# Editing a minibinder against a globin-sensor domain-containing protein

The target was a globin-sensor domain-containing protein from Thiotrichaceae.

Target sequence: MSSPDFTALNAYAKAFARLDDEKIQTLHGLNDQIQTYLPEVTEQFYAHLVTIEQAKPFLAGRIDGLKKTHLAWTASLFTSDFDEEYTAFMYHVGDVHVQVELPIEFMSAGTTLIQEGFIKAILTLCPDDSTQQNKYLAAINASLGFSLVTMQESYQNSSLAGELEKFLKITGMSRRLFDNLARAYSV

Starting binder sequence: SPEAYLISFIEKSEKLEELRAKIAELEEMLKSGKDSPEAVLEKIAQIIQVFVELFQLFAESNQ

Predicted complex (target, then binder):
């Protein structure tokens, strides 16, 4: 499958999530302060996820690697310019989820758990300034929304590619034969 | 617009679920060995048709 137009995806995801330049600068300003809270956000997320029976098969043998990837991703929210390169990175994260056959609803439900972790972190970080708390949480929420939108777009595209690979495998059909047959059906 | 993106996303999602269901049916047919070669080939043709429809939907959304 060809890669999407990341310029268009970036513009769409920013618009939908309301992730503007002011919020990106707010995230950059948080970077030094938030670092010590990110491991706990990751640990709380996976501590809850392992209690969900439907999630357990997707976690088996993978938790340590998933925690590393999760921590790297949350750190990137506070350093990224949310440019086309970062959009491609988030798109690839969605692709990885398809490769492990994670149901799409886990991304959206998982985002709410991550939001809870960040609420706790921000309330601890600036306990006496509700205006600043709101500013930080709005910026974090927008970054999570951007991430979710880009991963969901990737999920569809990667799911199509994954189903094609599965189909070729179970039939023994070459990609060349498939392309020829598909061309015949598209008339 | 966000509405147009949502409609396109839903159409692709519904077609992907149809594709998954048909591939799962084919896999079971091959595993069981109880279906005629003609029935297997017909299912393969149906799946290729769904792939073509999905390729068109993705091409339309990527412009």
């Amino acid at each position: 499958m060809s890669s999407p137009d990341f310029t268009a995806l970036n513009a769409y995801a920013k618009a939908f999530a309301r992730l503007d330049d002011e919020k990106i600068q707010t995230l950059h300003g948080l970077n030094d302060q938030i670092q010590t809270y990110l491991p706990e956000v990751t640990e709380q997320f996976y501590a809850h996820l392992v209690t969900i029976e439907q999630a357990k098969p997707f976690l088996a043998g993978r938790i340590d690697g998933l925690k590393k990837t999760h921590l790297a991703w949350t750190a990137s929210l506070f350093t990224s310019d949310f440019d086309e390169e970062y959009t491609a990175f988030m798109y690839h994260v969605g692709d990885v989820h398809v490769q492990v056959e994670l149901p799409i609803e886990f991304m959206s439900a998982g985002t709410t758990l991550i939001q809870e972790g960040f609420i706790k972190a921000i309330l601890t970080l600036c306990p006496d300034d509700s205006t600043q708390q709101n500013k930080y949480l709005a910026a974090i929420n927008a970054s999570l929304g951007f991430s979710l939108v880009t991963m969901q777009e990737s999920y569809q595209n990667s799911s199509l590619a994954g189903e094609l690979e599965k189909f070729l495998k179970i039939t023994g059909m070459s990609r060349r034969l498939f392309d020829n047959l598909a061309r015949a059906y598209s008339v | 617009s966000p509405e147009a993106y949502l409609i396109s996303f839903i159409e692709k999602s519904e077609k992907l679920e149809e594709l998954r269901a048909k591939i799962a049916e084919l896999e079971e047919m091959l595993k069981s060995g109880k279906d005629s070669p003609e029935a297997v080939l017909e299912k393969i043709a149906q799946i290729i048709q769904v792939f073509v429809e999905l390729f068109q939907l993705f091409a339309e959304s990527n412009q």

All structures and outcomes below were computed predictions, unverified by measurement.

## Variant 1: F9L, F51V and F58H

With F9L, F51V and F58H, the binder ranked below the starting design in predicted binding. Binder Phe51 had nestled among target Leu160, Glu163, Leu164, Phe167 and Phe178, whereas valine reached only Phe178. Binder Leu9 merely grazed target Gln156, and His58 on the binder gained a hydrogen bond to target Asn157 but left Gln156 and Leu160. Lost nonpolar packing probably outweighed the new bond. The starting design remained the current lead.

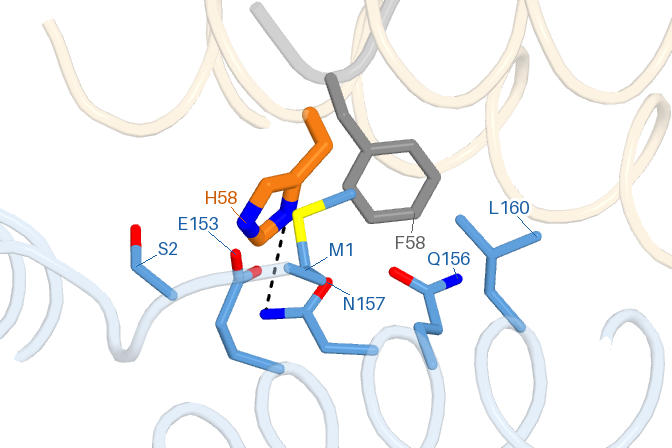
F58H is shown with the old side chain in gray, the new one in orange, and target residues including Met1, Gln156, Asn157 and Leu160 in blue. The close-ups each come from a single predicted structure, whose polar contacts are dashed; the text goes by what most predictions agree on, which may be fewer bonds.

## Variant 2: Y5R, K12R and E17S

Carrying Y5R, K12R and E17S, the binder was predicted to attach more firmly than the current lead. Binder Tyr5 had rested against target Tyr12 and Glu153. Arginine kept Tyr12, reached target Leu9 and formed a salt bridge with Glu153. Binder Arg12 also paired with that glutamate while preserving the lysine's hydrogen bond to target Gln156. Binder position 17 made no lasting contact in either form, so the arginines, well suited to a carboxylate, were the likelier contributors. All three edits were carried forward.

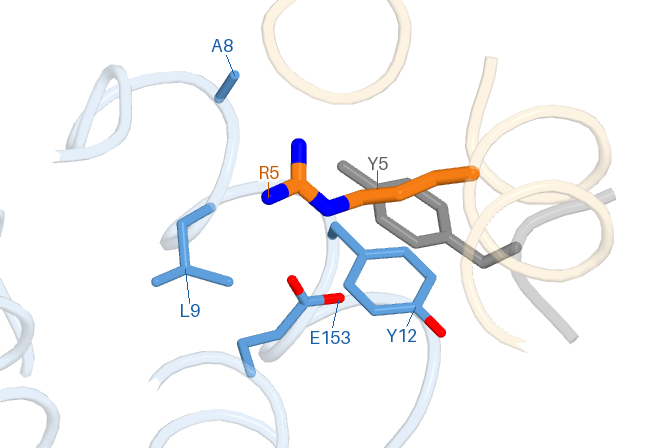
Y5R is shown beside target Ala8, Leu9, Tyr12 and Glu153.

## Variant 3: S13M, Q49R and F58E

The predicted binding outcome for S13M, Q49R and F58E, compared with the current lead, was a loss. Binder Phe58 had covered target Gln156, Asn157 and Leu160, but glutamate only skimmed this area, plausibly because a charged group is a poor partner for leucine. Binder Arg49 gained closer contact with target Tyr185, while methionine at binder position 13 remained as peripheral as serine.

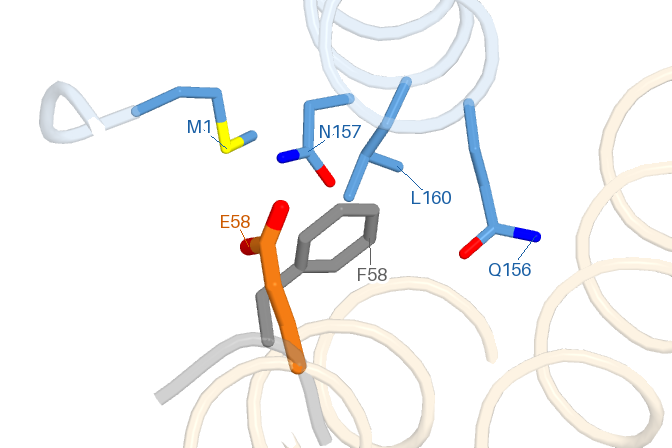
F58E is shown with target Met1, Gln156, Asn157 and Leu160.

## Variant 4: L16W, F51S and N62D

Applied to the current lead, L16W, F51S and N62D disfavored predicted binding. Binder Ser51 retained only target Phe178, placing a small polar group where a ring had filled a hydrophobic patch. That loss probably outweighed the additions: binder Trp16 shifted from target Gln156 toward Ser159 and Glu163, and binder Asp62 hydrogen-bonded to the backbone of target Asp5.

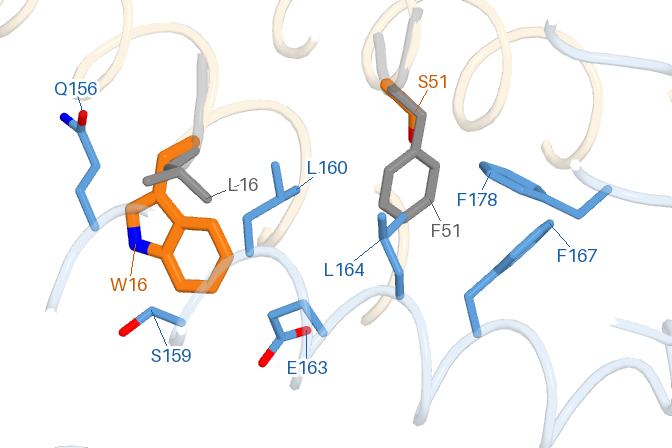
F51S and L16W appear among target Gln156, Ser159, Leu160, Glu163, Leu164, Phe167 and Phe178.

## Variant 5: R5F and L16V

The binder bearing R5F and L16V was expected to stick worse than the current lead. Binder Phe5 still touched target Tyr12 and Glu153, but lost the salt bridge and the reach to Leu9. Binder Leu16 had met target Gln156 and Leu160, whereas valine, apparently too short, made no consistent contact. Either edit could have been responsible.

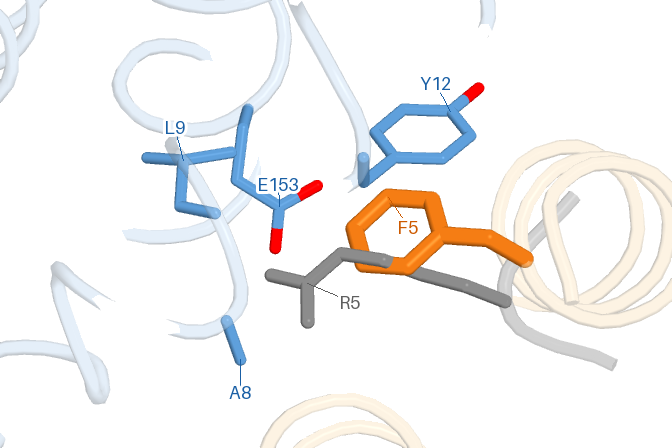
R5F is shown beside target Ala8, Leu9, Tyr12 and Glu153.

## Variant 6: L6I, F9Y and F51M

With L6I, F9Y and F51M, the binder fell below the current lead in modelled binding. Binder Tyr9 reproduced the phenylalanine's contacts, and binder position 6 switched from target Phe16 to Tyr12. Binder Met51 held target Leu164, Phe167 and Phe178 but let go of Leu160 and Glu163. A flexible chain may have covered this patch less well than a broad ring, although that edit was not isolated.

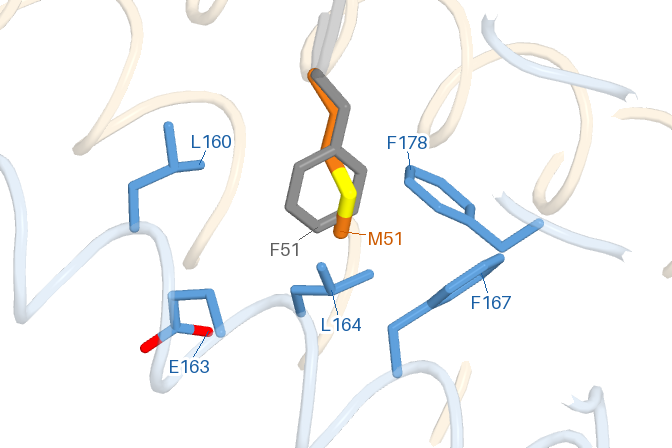
F51M is shown with target Leu160, Glu163, Leu164, Phe167 and Phe178.

## Variant 7: R5L and F9S

Carrying R5L and F9S, the binder was predicted to attach less firmly than the current lead. Binder Leu5 lay against target Ala8 and Tyr12, abandoning Leu9 and Glu153. Binder Ser9 kept the backbone hydrogen bond to target Gln156 but lost the ring's contacts with Gln152, Glu153 and Gln156. Even polar side chains offer carbon surface for packing, which serine was probably too small to use.

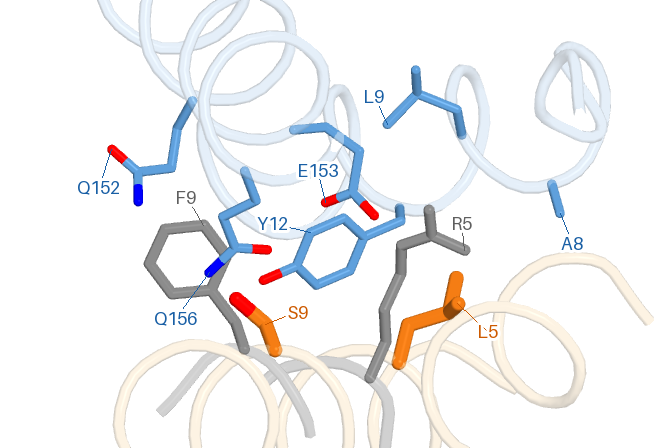
F9S and R5L appear near target Ala8, Leu9, Tyr12, Gln152, Glu153 and Gln156.

## Variant 8: F9N, L16N and I44V

Against the current lead, the computed binding outcome for F9N, L16N and I44V was a large loss. Binder Asn9 exchanged all of the phenylalanine's contacts for a hydrogen bond to target Tyr12. Binder Asn16 only brushed target Gln156 and Leu160, and binder Val44 kept target Phe167 but lost Thr171. Thinning the packing at several sites at once may explain the size of the drop.

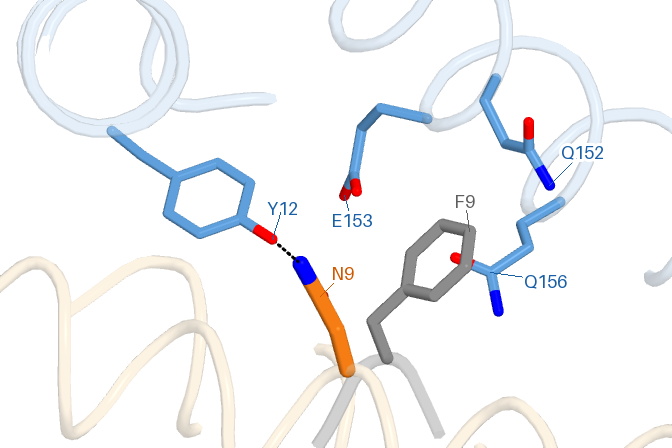
F9N is shown with target Tyr12, Gln152, Glu153 and Gln156.

## Variant 9: R5W and L19A

Applied to the current lead, R5W and L19A were roughly neutral for predicted binding. Binder Trp5 spread over target Ala8, Leu9, Tyr12 and Glu153, replacing the salt bridge with a hydrogen bond. Binder Ala19 lost the leucine's contact with target Glu163. The large indole may have substituted for arginine's reach, or the edits may have offset each other. Neither was kept.

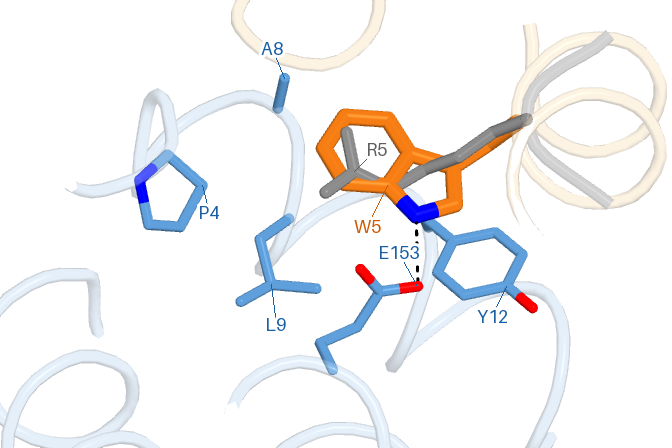
R5W is shown beside target Pro4, Ala8, Leu9, Tyr12 and Glu153.

## Variant 10: R5I and L6M

The binder bearing R5I and L6M was modelled as sticking worse than the current lead. Binder Met6 touched target Phe16 just as leucine had, but binder Ile5 retained only target Tyr12. The likelier cause was therefore the short, uncharged isoleucine, which engaged neither Leu9 nor Glu153 on the target.

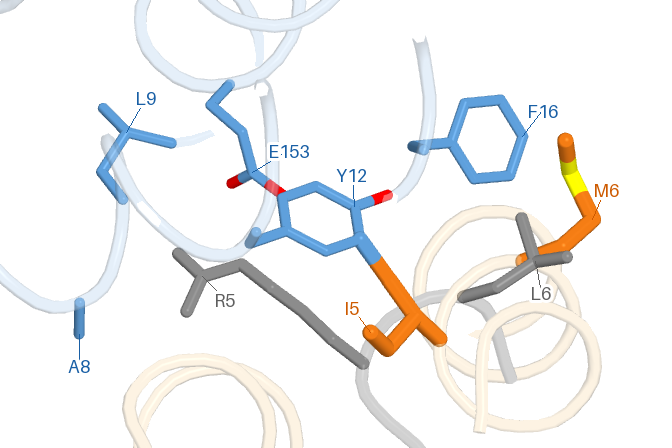
R5I and L6M appear with target Ala8, Leu9, Tyr12, Phe16 and Glu153.

## Variant 11: R20K and V52A

With R20K and V52A, the binder ranked about level with the current lead in predicted binding. Binder Lys20 stayed against target Glu163 without the arginine's salt bridge to it or its hydrogen bond to target Ser159. Binder Ala52 drew back from target Ala182 and Ser186. These interactions seemingly contributed little, and the lead was unchanged.

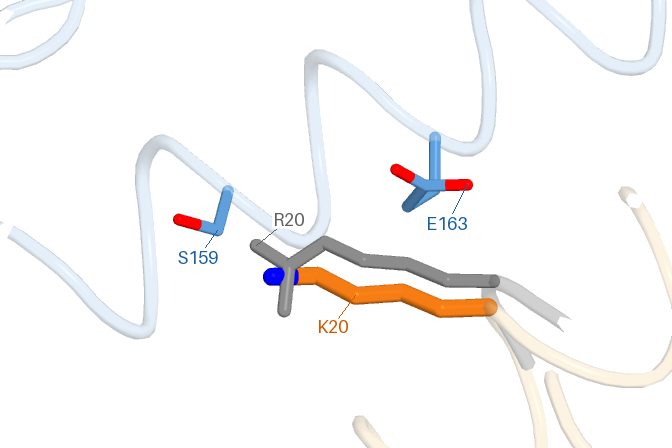
R20K is shown with target Ser159 and Glu163.

## Variant 12: R5Y, R12K and R20K

Carrying R5Y, R12K and R20K, the binder was expected to hold less firmly than the current lead. Binder Tyr5 hydrogen-bonded to target Glu153 but lacked the salt bridge and the contact with Leu9. Binder Lys12 preserved the arginine's polar interactions, and binder Lys20 behaved as in the previous variant, where it had seemed tolerable. This pointed to binder position 5, where a hydrogen bond alone apparently could not replace arginine's charge and reach.

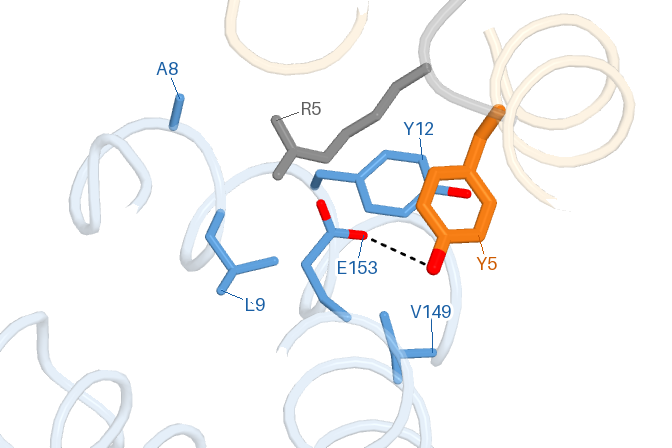
R5Y is shown beside target Ala8, Leu9, Tyr12, Val149 and Glu153.

## Variant 13: R5N and I23E

The predicted binding outcome for R5N and I23E was a loss relative to the current lead. Binder Ile23 had leaned on target Glu163, Lys166 and Phe167. Glutamate surrendered that packing and brought a negative charge close to Glu163, probably causing repulsion. The salt bridge from binder Glu27 to target Lys166 also disappeared, and binder Asn5 reached only target Tyr12, so both edits may have hurt.

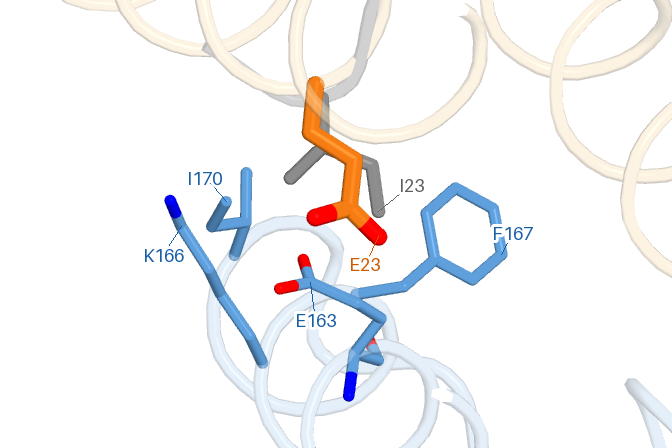
I23E is shown with target Glu163, Lys166, Phe167 and Ile170.

## Variant 14: L19R, L26M and Q49L

Applied to the current lead, L19R, L26M and Q49L strongly disfavored computed binding. Yet binder Arg19 added a salt bridge to target Glu163, binder Met26 extended to target Thr171, and binder Leu49 settled against target Tyr185. Elsewhere, binder Arg20 lost its hydrogen bond to target Ser159 and binder Val52 left target Ser186, but similar losses had been tolerated in variant 11. The contacts did not explain this result.

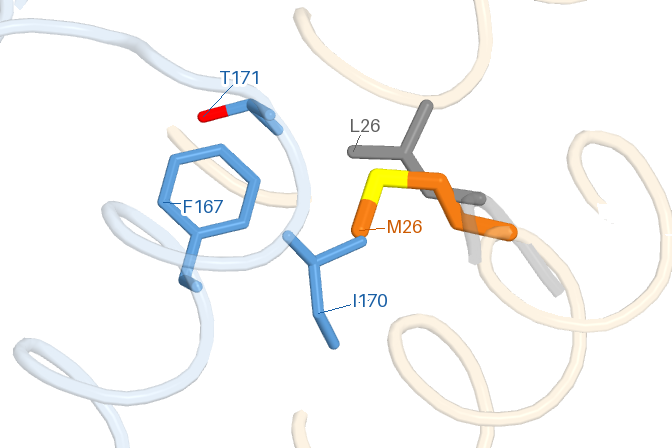
L26M is shown with target Phe167, Ile170 and Thr171.

## Variant 15: P2V and L6A

The binder bearing P2V and L6A was predicted to stick better than the current lead. Binder Pro2 had only grazed target Tyr12 and Ala15, whereas valine sat against the rings of target Tyr12 and Phe16. Binder Ala6 gave up the leucine's contact with that same Phe16. The smaller alanine may have made room for valine one helical turn away, though their contributions were not separated. Both edits joined the current lead.

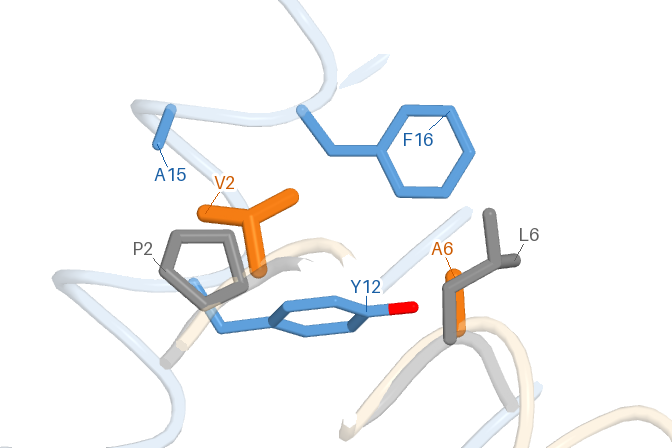
P2V and L6A appear beside target Tyr12, Ala15 and Phe16.

## Variant 16: R20Q, I44V and I48L

With R20Q, I44V and I48L, the binder ranked roughly alongside the current lead in modelled binding. Binder Gln20 touched target Glu163 without the arginine's polar bonds. Binder Val44 retreated from target Phe167 and Thr171, while binder Leu48 kept target Phe178, Leu181 and Tyr185 but lost Phe167 and Ala182. The remaining hydrophobic packing was apparently sufficient. None of these edits was carried forward.

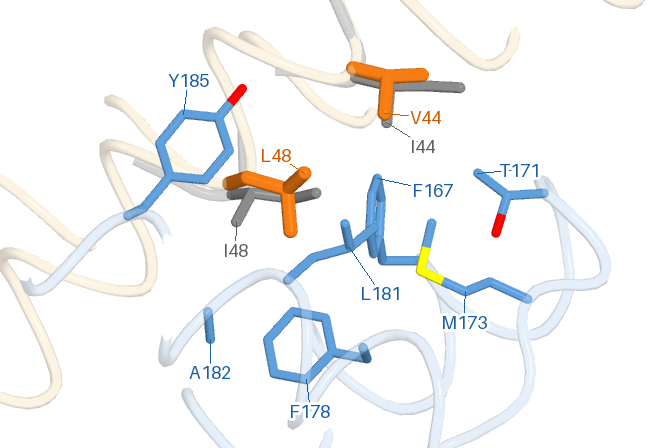
I48L and I44V appear among target Phe167, Thr171, Met173, Phe178, Leu181, Ala182 and Tyr185.

## Variant 17: R5Y and F51L

Carrying R5Y and F51L, the binder was predicted to attach less firmly than the current lead. Binder Tyr5 again lacked the contact with target Leu9 and the salt bridge to Glu153. Binder Leu51, like methionine before it, missed target Leu160 and Glu163. Both changes echoed earlier losses, and either could have accounted for this one.

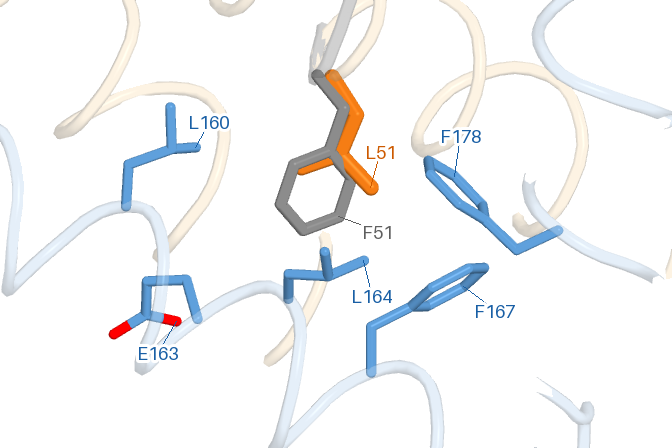
F51L is shown with target Leu160, Glu163, Leu164, Phe167 and Phe178.

## The final design

The best design was variant 15, which carried P2V, Y5R, L6A, K12R and E17S. It ranked far above the start in predicted binding, and its interface was modelled with confidence.

Final binder sequence: SVEARAISFIERSEKLSELRAKIAELEEMLKSGKDSPEAVLEKIAQIIQVFVELFQLFAESNQ

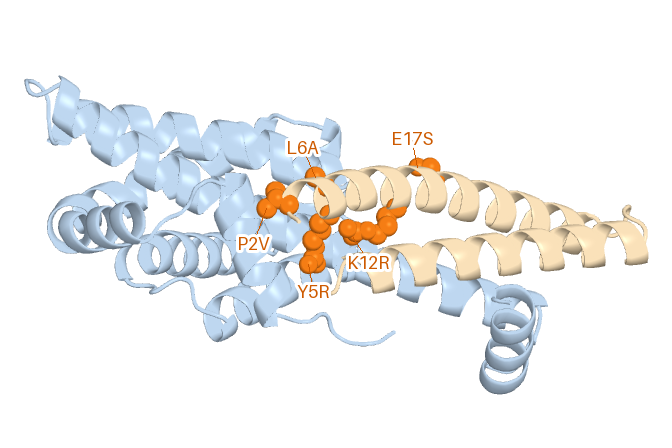
The final complex is shown with the target in pale blue, the binder in pale orange and the side chains that differ from the start as orange spheres.

## What this target wants from a binder

The predictions favored arginines at binder positions 5 and 12, both paired with target Glu153. At position 5, reach to target Leu9 also seemed valuable, since tryptophan alone preserved it and was the only replacement found in a variant that held level. Nearby, binder Val2 with Ala6 suited target Tyr12 and Phe16.

They also favored broad nonpolar contact: binder Phe51 among target Leu160, Leu164, Phe167 and Phe178, binder Phe9 across target Gln152, Glu153 and Gln156, and binder Leu16 and Phe58 against target Leu160. Binder positions 20, 44, 48 and 52 appeared to tolerate modest changes.

Because edits always came in groups, these preferences remained inferences. The predictions argued against replacing binder Phe51 or Phe58, shrinking binder positions 9 or 16, and placing an acid at binder position 23 beside target Glu163. They gave no support to trading the central packing for an extra hydrogen bond.